# Side-chain changes in an antibody Fv modelled against a Streptomyces glutaredoxin-like protein

Target, a glutaredoxin-like protein from Streptomyces: MQGTLTMYSTTWCGYCRRLKSQLDREGISYVEINIEEDPQSAAFVEKANNGNQTVPTVLVVPPNGGENIVMTNPSLAQVKQALAI

Starting Fv: VH: QVQLQQSGAELSKPGASVKMSCKASGYTFTSNAIHWIKQRPGQGLEWIGYINLKTGGTEYNQNFKDKATLTADKSSSTAYMELSSLTSEDSAVYYCARYTDDDSYWGQGTTLTVSS VL: DIQLTQSPSSLAVSAGDNVTMSCKSSQSDDADDPDLISLAWYQQKPGQSPKLLIYWLSRRHSGVPDRFTGSGSGTDFTLTISRVQVEDLAIYYCHQSLHLMTFGGGTKLEIK

The predicted pose of the binder on its target:
Amino acid sequence: MQGTLTMYSTTWCGYCRRLKSQLDREGISYVEINIEEDPQSAAFVEKANNGNQTVPTVLVVPPNGGENIVMTNPSLAQVKQALAI
Amino acid sequence: QVQLQQSGAELSKPGASVKMSCKASGYTFTSNAIHWIKQRPGQGLEWIGYINLKTGGTEYNQNFKDKATLTADKSSSTAYMELSSLTSEDSAVYYCARYTDDDSYWGQGTTLTVSS
Amino acid sequence: DIQLTQSPSSLAVSAGDNVTMSCKSSQSDDADDPDLISLAWYQQKPGQSPKLLIYWLSRRHSGVPDRFTGSGSGTDFTLTISRVQVEDLAIYYCHQSLHLMTFGGGTKLEIK
Repeated sequence: MQGTLTMYSTTWCGYCRRLKSQLDREGISYVEINIEEDPQSAAFVEKANNGNQTVPTVLVVPPNGGENIVMTNPSLAQVKQALAI
Repeated sequence: QVQLQQSGAELSKPGASVKMSCKASGYTFTSNAIHWIKQRPGQGLEWIGYINLKTGGTEYNQNFKDKATLTADKSSSTAYMELSSLTSEDSAVYYCARYTDDDSYWGQGTTLTVSS
Repeated sequence: DIQLTQSPSSLAVSAGDNVTMSCKSSQSDDADDPDLISLAWYQQKPGQSPKLLIYWLSRRHSGVPDRFTGSGSGTDFTLTISRVQVEDLAIYYCHQSLHLMTFGGGTKLEIK
């Protein structure tokens, strides 16, 4: 079972643009959610970041049913490790 | 066209609080965050923080966490900034701004004067 | 937080001169693609709100003359104005949006 990757972002976030470019270059699939447009996702990011809407924040559902991993402003290497790729 | 209309000039005394507004209008669906920026006379620009008009979420420059409180009224697309425990160092022009990744839109500024 | 330090704080030149001003970041921005560098320059003329001049390191905002050039890499960024005009009298601020937002202290350009 392939892992899944969700990136929470805003359009004006430089690190978000950076991580997206890195993922695109390596052909790694992800779903992007703009938290400015999705209150439920904004609340999720706030809970994960001690009340701040810090982006990028990613949610990885690892392959083979492991525990979900939430990372704030991760490197590409950290994302790939969480995805086991 | 995105426009940001700020409230009028304020005159306050030390120790008081003040609340100013920034009303967003026009058609854009790329960003709902209103950023606030301070500029003292003859000084540079300081980013205070932002508030998301749709969600109410905030982020603050740590230097302003105990000074500024950002709130919003979603139904009127209006952001508010309250400044507390005013001192002469709070005398400044305060701008609100909206950013996209390749553009920015600024209000006209609200001048706050804190004097005894 | 990312801090931006601008230099010089002010300079005065004659119309027609070329000028260069510096912005140094506390964190390196080493993106492979210059368009991924989230460094901008703002121009603020007396009595006006700041206006976007350069975004993504070197892209001129709409209506900005080509005598304004942004460049740099790593921690060191530069705004160059060739053949300075009288209307270029302003304070110039660098700005980063890689993480949150930060402005530099500004460089005031005066025309003799």

The site comprised helix residues G14, Y15, R17, R18, S21, R25, P39, A42 and E46, and loop residues W12, C13, I35, E36, E37 and G51 to T54. Target residues carry no prefix, while H: and L: mark the binder's heavy and light chains, each numbered sequentially. All structures and outcomes described here were computed, and none was checked by experiment.

In the starting design, H:A33, H:H35, H:Y50 and L:M101 lay against W12, and CDR-H1 and CDR-H2 met E36 and E37. CDR-L3 bound the backbone of G14 and Y15, while CDR-L1 and L:W56 faced the arginine-rich helix. Each trial was built on the running best and compared with it.

## Trial 1: H:S31->D + L:D29->W

Predicted affinity was essentially unchanged, and the starting design remained the running best. H:S31 in CDR-H1 had hydrogen-bonded to E36, and L:D29 in CDR-L1 had formed a salt bridge with R18. The pair put an acid near an acid and removed a charge partner for the arginine. The variant could not be placed reliably, however, so its contacts cannot explain the neutral result.

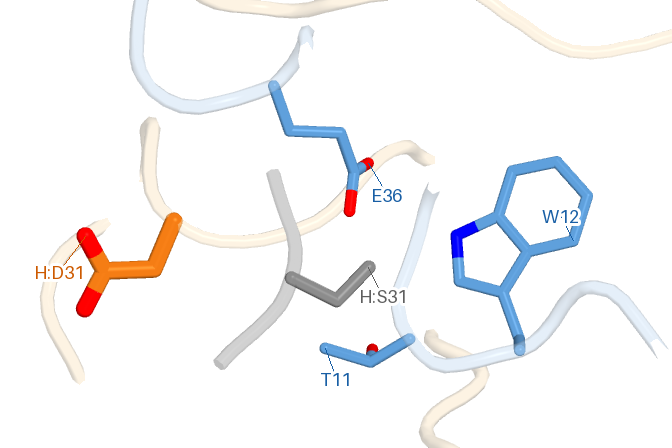
H:S31->D near T11, W12 and E36, with the variant overlaid on the earlier pose, the old side chain gray, the new one orange and target residues blue. These views use one predicted model apiece and draw its polar contacts as dashes; the text counts only contacts that most of the models share.

## Trial 2: H:D101->Q

Computed binding went up, and the variant became the running best. This CDR-H3 position only grazed T11, whether as aspartate or glutamine. Elsewhere, H:E59 gained a hydrogen bond to T54 and L:A31 stopped packing against R18. A longer, neutral amide may suit this spot better than a carboxylate, but the residue's own contacts did not show why.

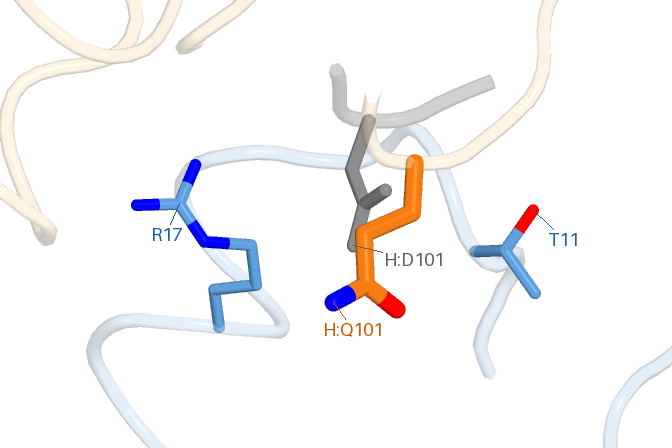
H:D101->Q, drawn with T11 and R17.

## Trial 3: H:T100->N + L:S97->D

The model found this variant about as likely to bind, and it was not kept. In CDR-H3, H:N100 hydrogen-bonded to T11, which the threonine had only brushed. In CDR-L3, L:D97 retained the serine's main-chain hydrogen bond with G14, a bond that needs no particular side chain.

H:K54 gained a salt bridge with E37, and H:Q101 reached W12 and R17. Against this, the hydrogen bonds from H:T55 to Q53 and from L:S38 to R17 were lost, as was the packing of L:M101 on W12. Gains and losses may have cancelled.

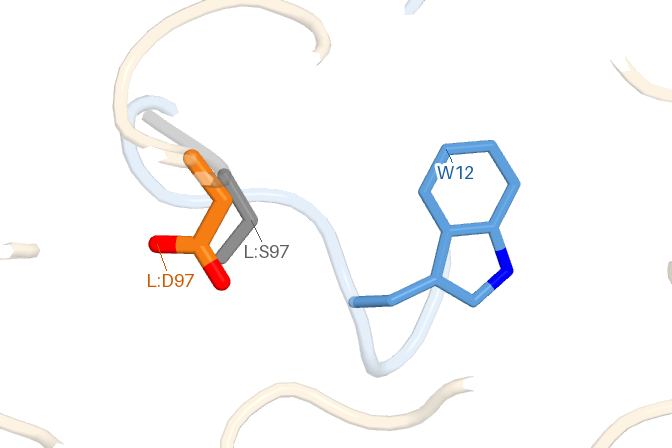
L:S97->D, drawn with W12.

## Trial 4: H:Y99->P

This change was predicted to destabilize the complex severely and was discarded. H:Y99, at the base of CDR-H3, had rested against W12, and no dependable pose emerged with proline. Proline is much smaller and restricts the backbone, so with these neighbours it may have left the tryptophan poorly enclosed.

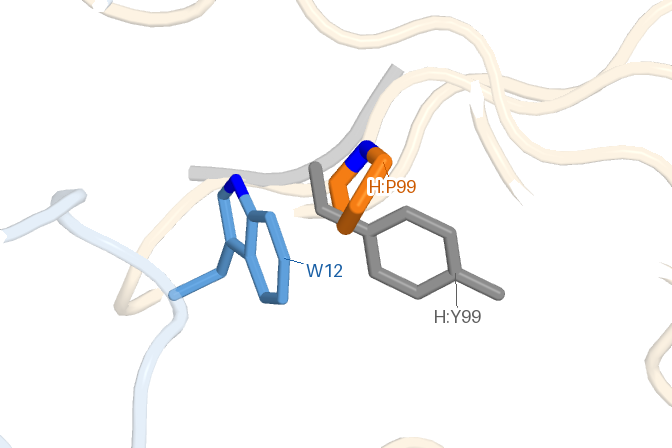
H:Y99->P beside W12.

## Trial 5: L:L36->I

Predicted affinity was far lower, so leucine stayed. L:L36 in CDR-L1 had packed against R17 and S21, with a backbone hydrogen bond to R18. The isoleucine variant had no trustworthy pose. The two residues are equal in size, but isoleucine branches closer to the backbone, which could spoil a close fit against the helix.

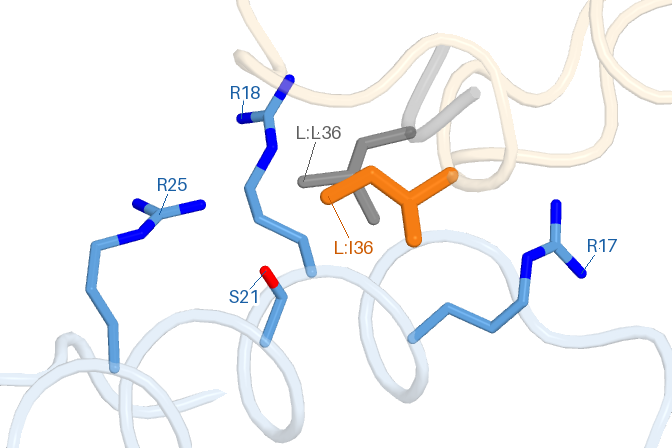
L:L36->I, drawn with R17, R18, S21 and R25.

## Trial 6: H:F29->A

Computed binding went down, and the change was dropped. H:F29 had made no persistent target contact, and the alanine just skimmed E37. H:N32 gained contacts with E36 and L:A31 with R18, which does not account for a loss. Phenylalanine here usually anchors CDR-H1 in the domain core, so its removal may have loosened the loop.

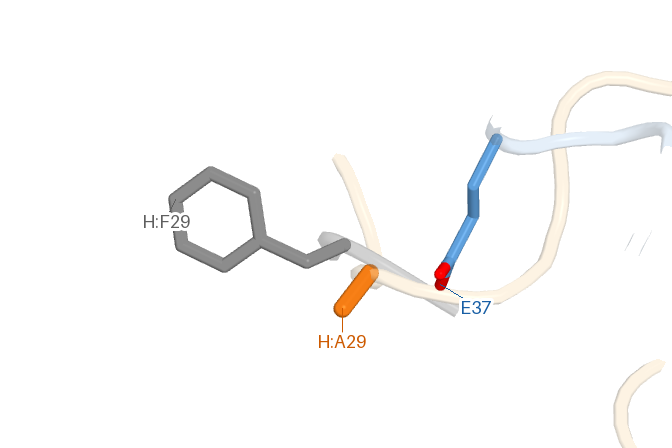
H:F29->A, drawn with E37.

## Trial 7: H:H35->K + H:Y99->P

Together these changes were predicted to stabilize the complex, and both entered the running best. H:H35 in CDR-H1 had packed on W12, whereas the lysine made no lasting target contact. H:P99 took over the tyrosine's contact with W12. H:Q101 now packed against W12 and hydrogen-bonded to its backbone and to R17, while H:A33 lost its backbone bond to E36.

Proline alone had fared badly in trial 4, so its effect depended on the residue at H:35. Replacing both rings may have allowed a new arrangement around W12. Lysine was never tried alone, so its separate contribution is unknown.

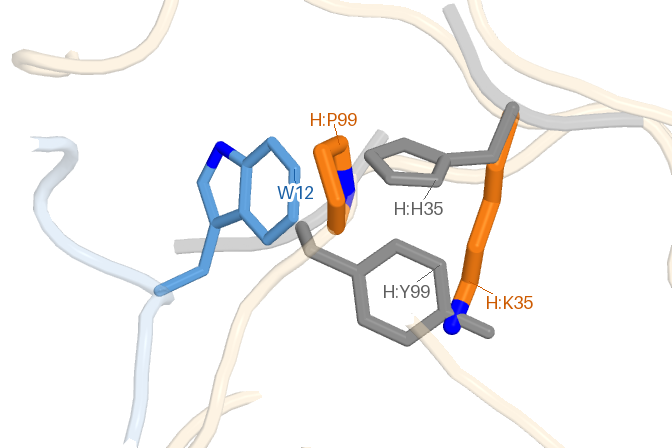
H:H35->K + H:Y99->P, drawn with W12.

## Trial 8: L:H99->D

The variant was less likely to bind, by the model, and was set aside. Both residues at this CDR-L3 position packed on Y15, and L:D30 gained a salt bridge with R18. A small carboxylate is probably a poorer partner than a histidine ring for the tyrosine, and the added ion pair apparently did not compensate.

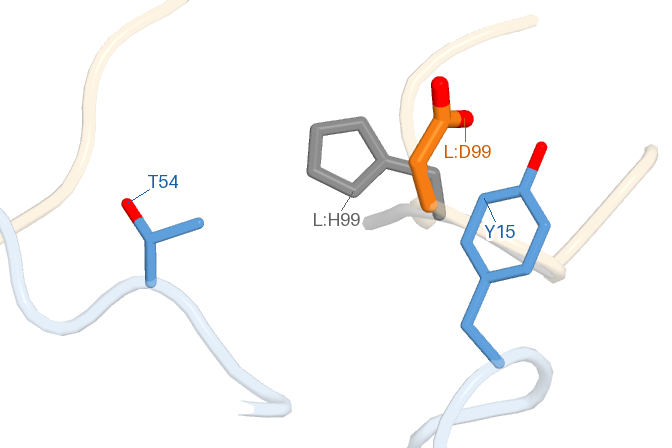
L:H99->D, drawn with Y15 and T54.

## Trial 9: L:L98->D

Computed binding fell sharply, and the running best stood. L:L98 in CDR-L3 had covered G14 and Y15 and formed a main-chain hydrogen bond with Y15. With aspartate, the model settled on no convincing arrangement. A charged group would plausibly be costly to bury against the glycine and the aromatic ring.

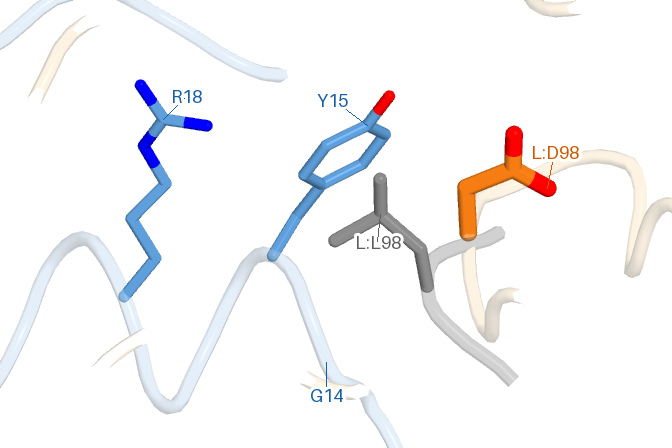
L:L98->D, drawn with G14, Y15 and R18.

## Trial 10: L:M101->F

Predicted affinity was much higher, making this the new running best. Like the methionine, the phenylalanine in CDR-L3 packed against W12. That tryptophan also gained a hydrogen bond from H:S31 and packing from H:A33, although L:S38 lost its bond to R17. A rigid aromatic ring probably supported the indole better than a flexible chain had.

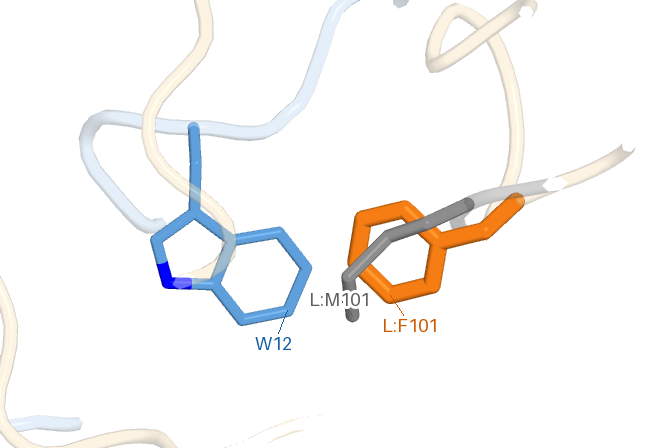
L:M101->F beside W12.

## Trial 11: H:E59->F

The model predicted a strong destabilization of the complex, and glutamate was retained. This CDR-H2 position packed on target N52 both before and after, while H:A33 lost its contact with W12. A bulky nonpolar ring may suit this polar loop poorly, though the modest shift in contacts leaves the size of the drop unexplained.

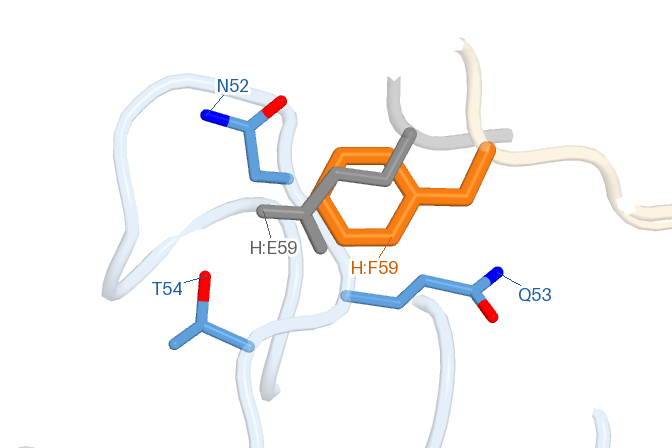
H:E59->F, drawn with target N52, Q53 and T54.

## Trial 12: H:S31->N + H:N32->H

By the model, this variant was more likely to bind, and it became the running best. In CDR-H1, H:S31 had hydrogen-bonded to W12 and E36, and H:N32 to E36. Their replacements made only glancing contact with E36, and H:A33 no longer packed on W12.

Meanwhile, H:N52 in CDR-H2 gained hydrogen bonds to the I35 backbone and to Q53, and packed against Q53. A looser CDR-H1 may have let CDR-H2 seat more fully, but neither change can be credited alone.

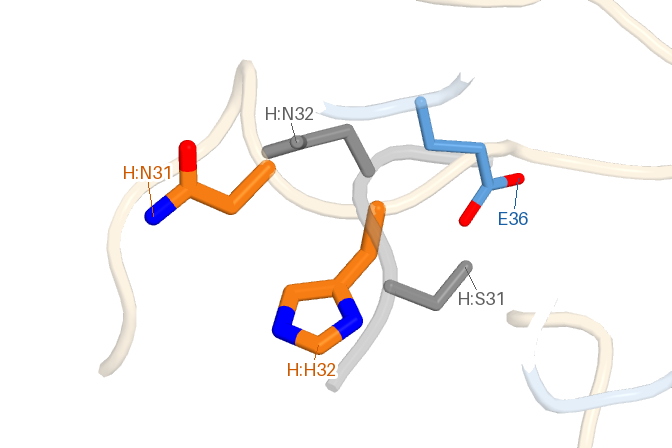
H:S31->N + H:N32->H near E36, with the earlier binder overlaid on the new pose.

## Trial 13: H:A33->I

Computed binding dropped steeply, so alanine was kept. It had lightly touched W12 and E36, and isoleucine packed against both. H:H32 gained packing on E36 and H:Q101 on R17, but H:N52 lost its contacts with I35 and Q53. The added bulk seems to have pushed CDR-H2 away from its polar partners.

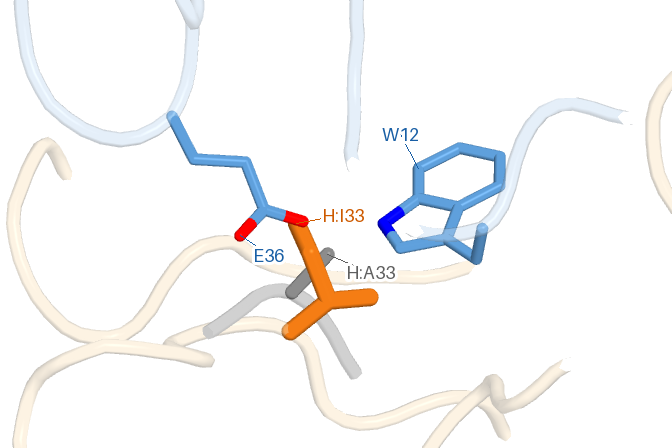
H:A33->I, drawn with W12 and E36.

## Trial 14: L:W56->E

Predicted affinity was far lower, and the change was not carried forward. L:W56 in CDR-L2 had packed on R17, and glutamate kept that contact while adding a salt bridge. However, hydrogen bonds from H:Q101 to R17, L:Q27 to Y15 and the L:L36 backbone to R18 disappeared. The broad indole may have held the arginine in place in a way that an ion pair could not.

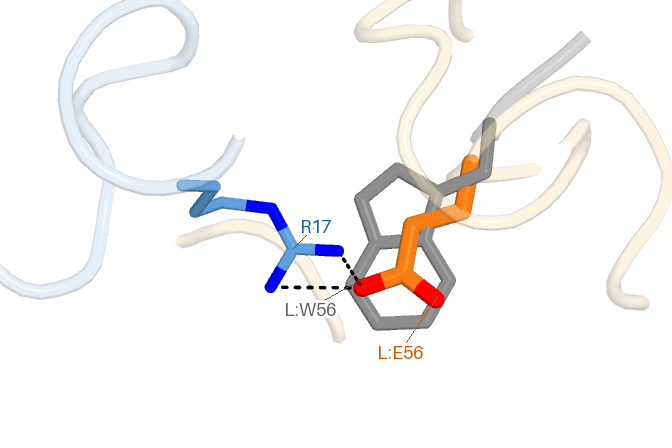
L:W56->E beside R17.

## Trial 15: H:G57->F

This change was predicted to destabilize the complex and was not adopted. The CDR-H2 glycine had lain at the edge of E46 and Q53. Phenylalanine packed against target N52 and Q53, while H:E59 lost its contact with N52. The ring may have displaced its neighbour or strained a turn that favors glycine.

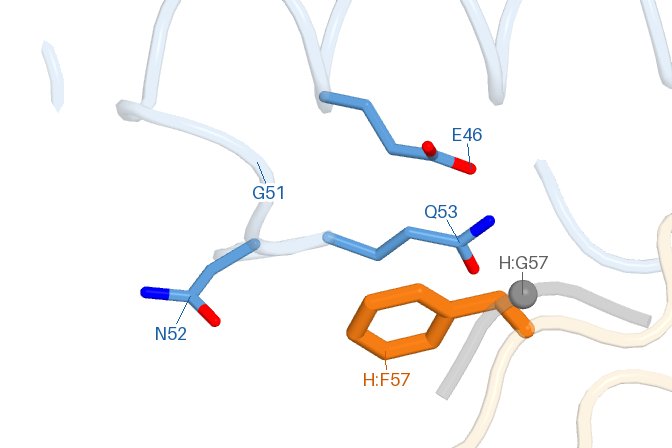
H:G57->F, drawn with target E46, G51, N52 and Q53.

## Final design

The best design overall came from trial 12 and carried H:S31->N + H:N32->H + H:H35->K + H:Y99->P + H:D101->Q + L:M101->F. Its predicted affinity was far higher than that of the start, and its interface was modelled with confidence.

Final Fv: VH: QVQLQQSGAELSKPGASVKMSCKASGYTFTNHAIKWIKQRPGQGLEWIGYINLKTGGTEYNQNFKDKATLTADKSSSTAYMELSSLTSEDSAVYYCARPTQDDSYWGQGTTLTVSS VL: DIQLTQSPSSLAVSAGDNVTMSCKSSQSDDADDPDLISLAWYQQKPGQSPKLLIYWLSRRHSGVPDRFTGSGSGTDFTLTISRVQVEDLAIYYCHQSLHLFTFGGGTKLEIK

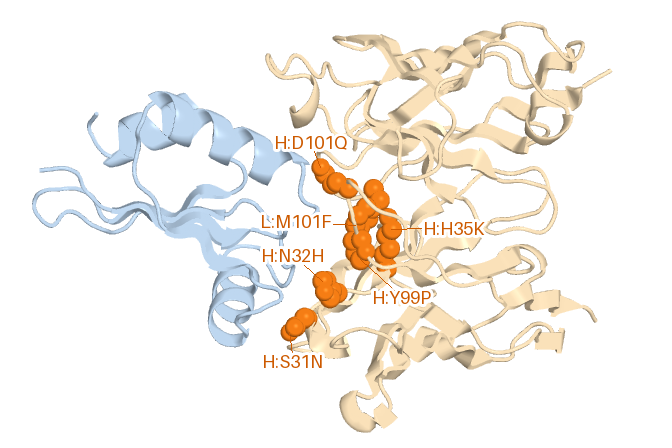
The whole final complex, with the target pale blue, the binder pale orange and side chains differing from the start as orange spheres.

## What the predictions favor at this site

The predictions favored enclosing W12 with rings: L:F101, H:Y50 and H:P99, the last accepted only alongside H:K35. Neutral H:Q101 linked W12 to R17. On the helix, they favored leucine at L:36 and L:98, histidine at L:99 against Y15, and tryptophan at L:56 against R17. L:D29 and L:D32 paired with R18 and R25 in the final model, although neither was tested alone.

In the heavy chain, the model preferred polar H:N52 against I35 and Q53, with H:N31 and H:H32 nearby, small residues at H:33 and H:57, and phenylalanine retained at H:29. It disfavored acids in place of the light chain's packing residues, isoleucine at L:36 or H:33, and phenylalanine beside target N52. Extra contacts did not by themselves raise computed binding, particularly when existing ones were lost in exchange.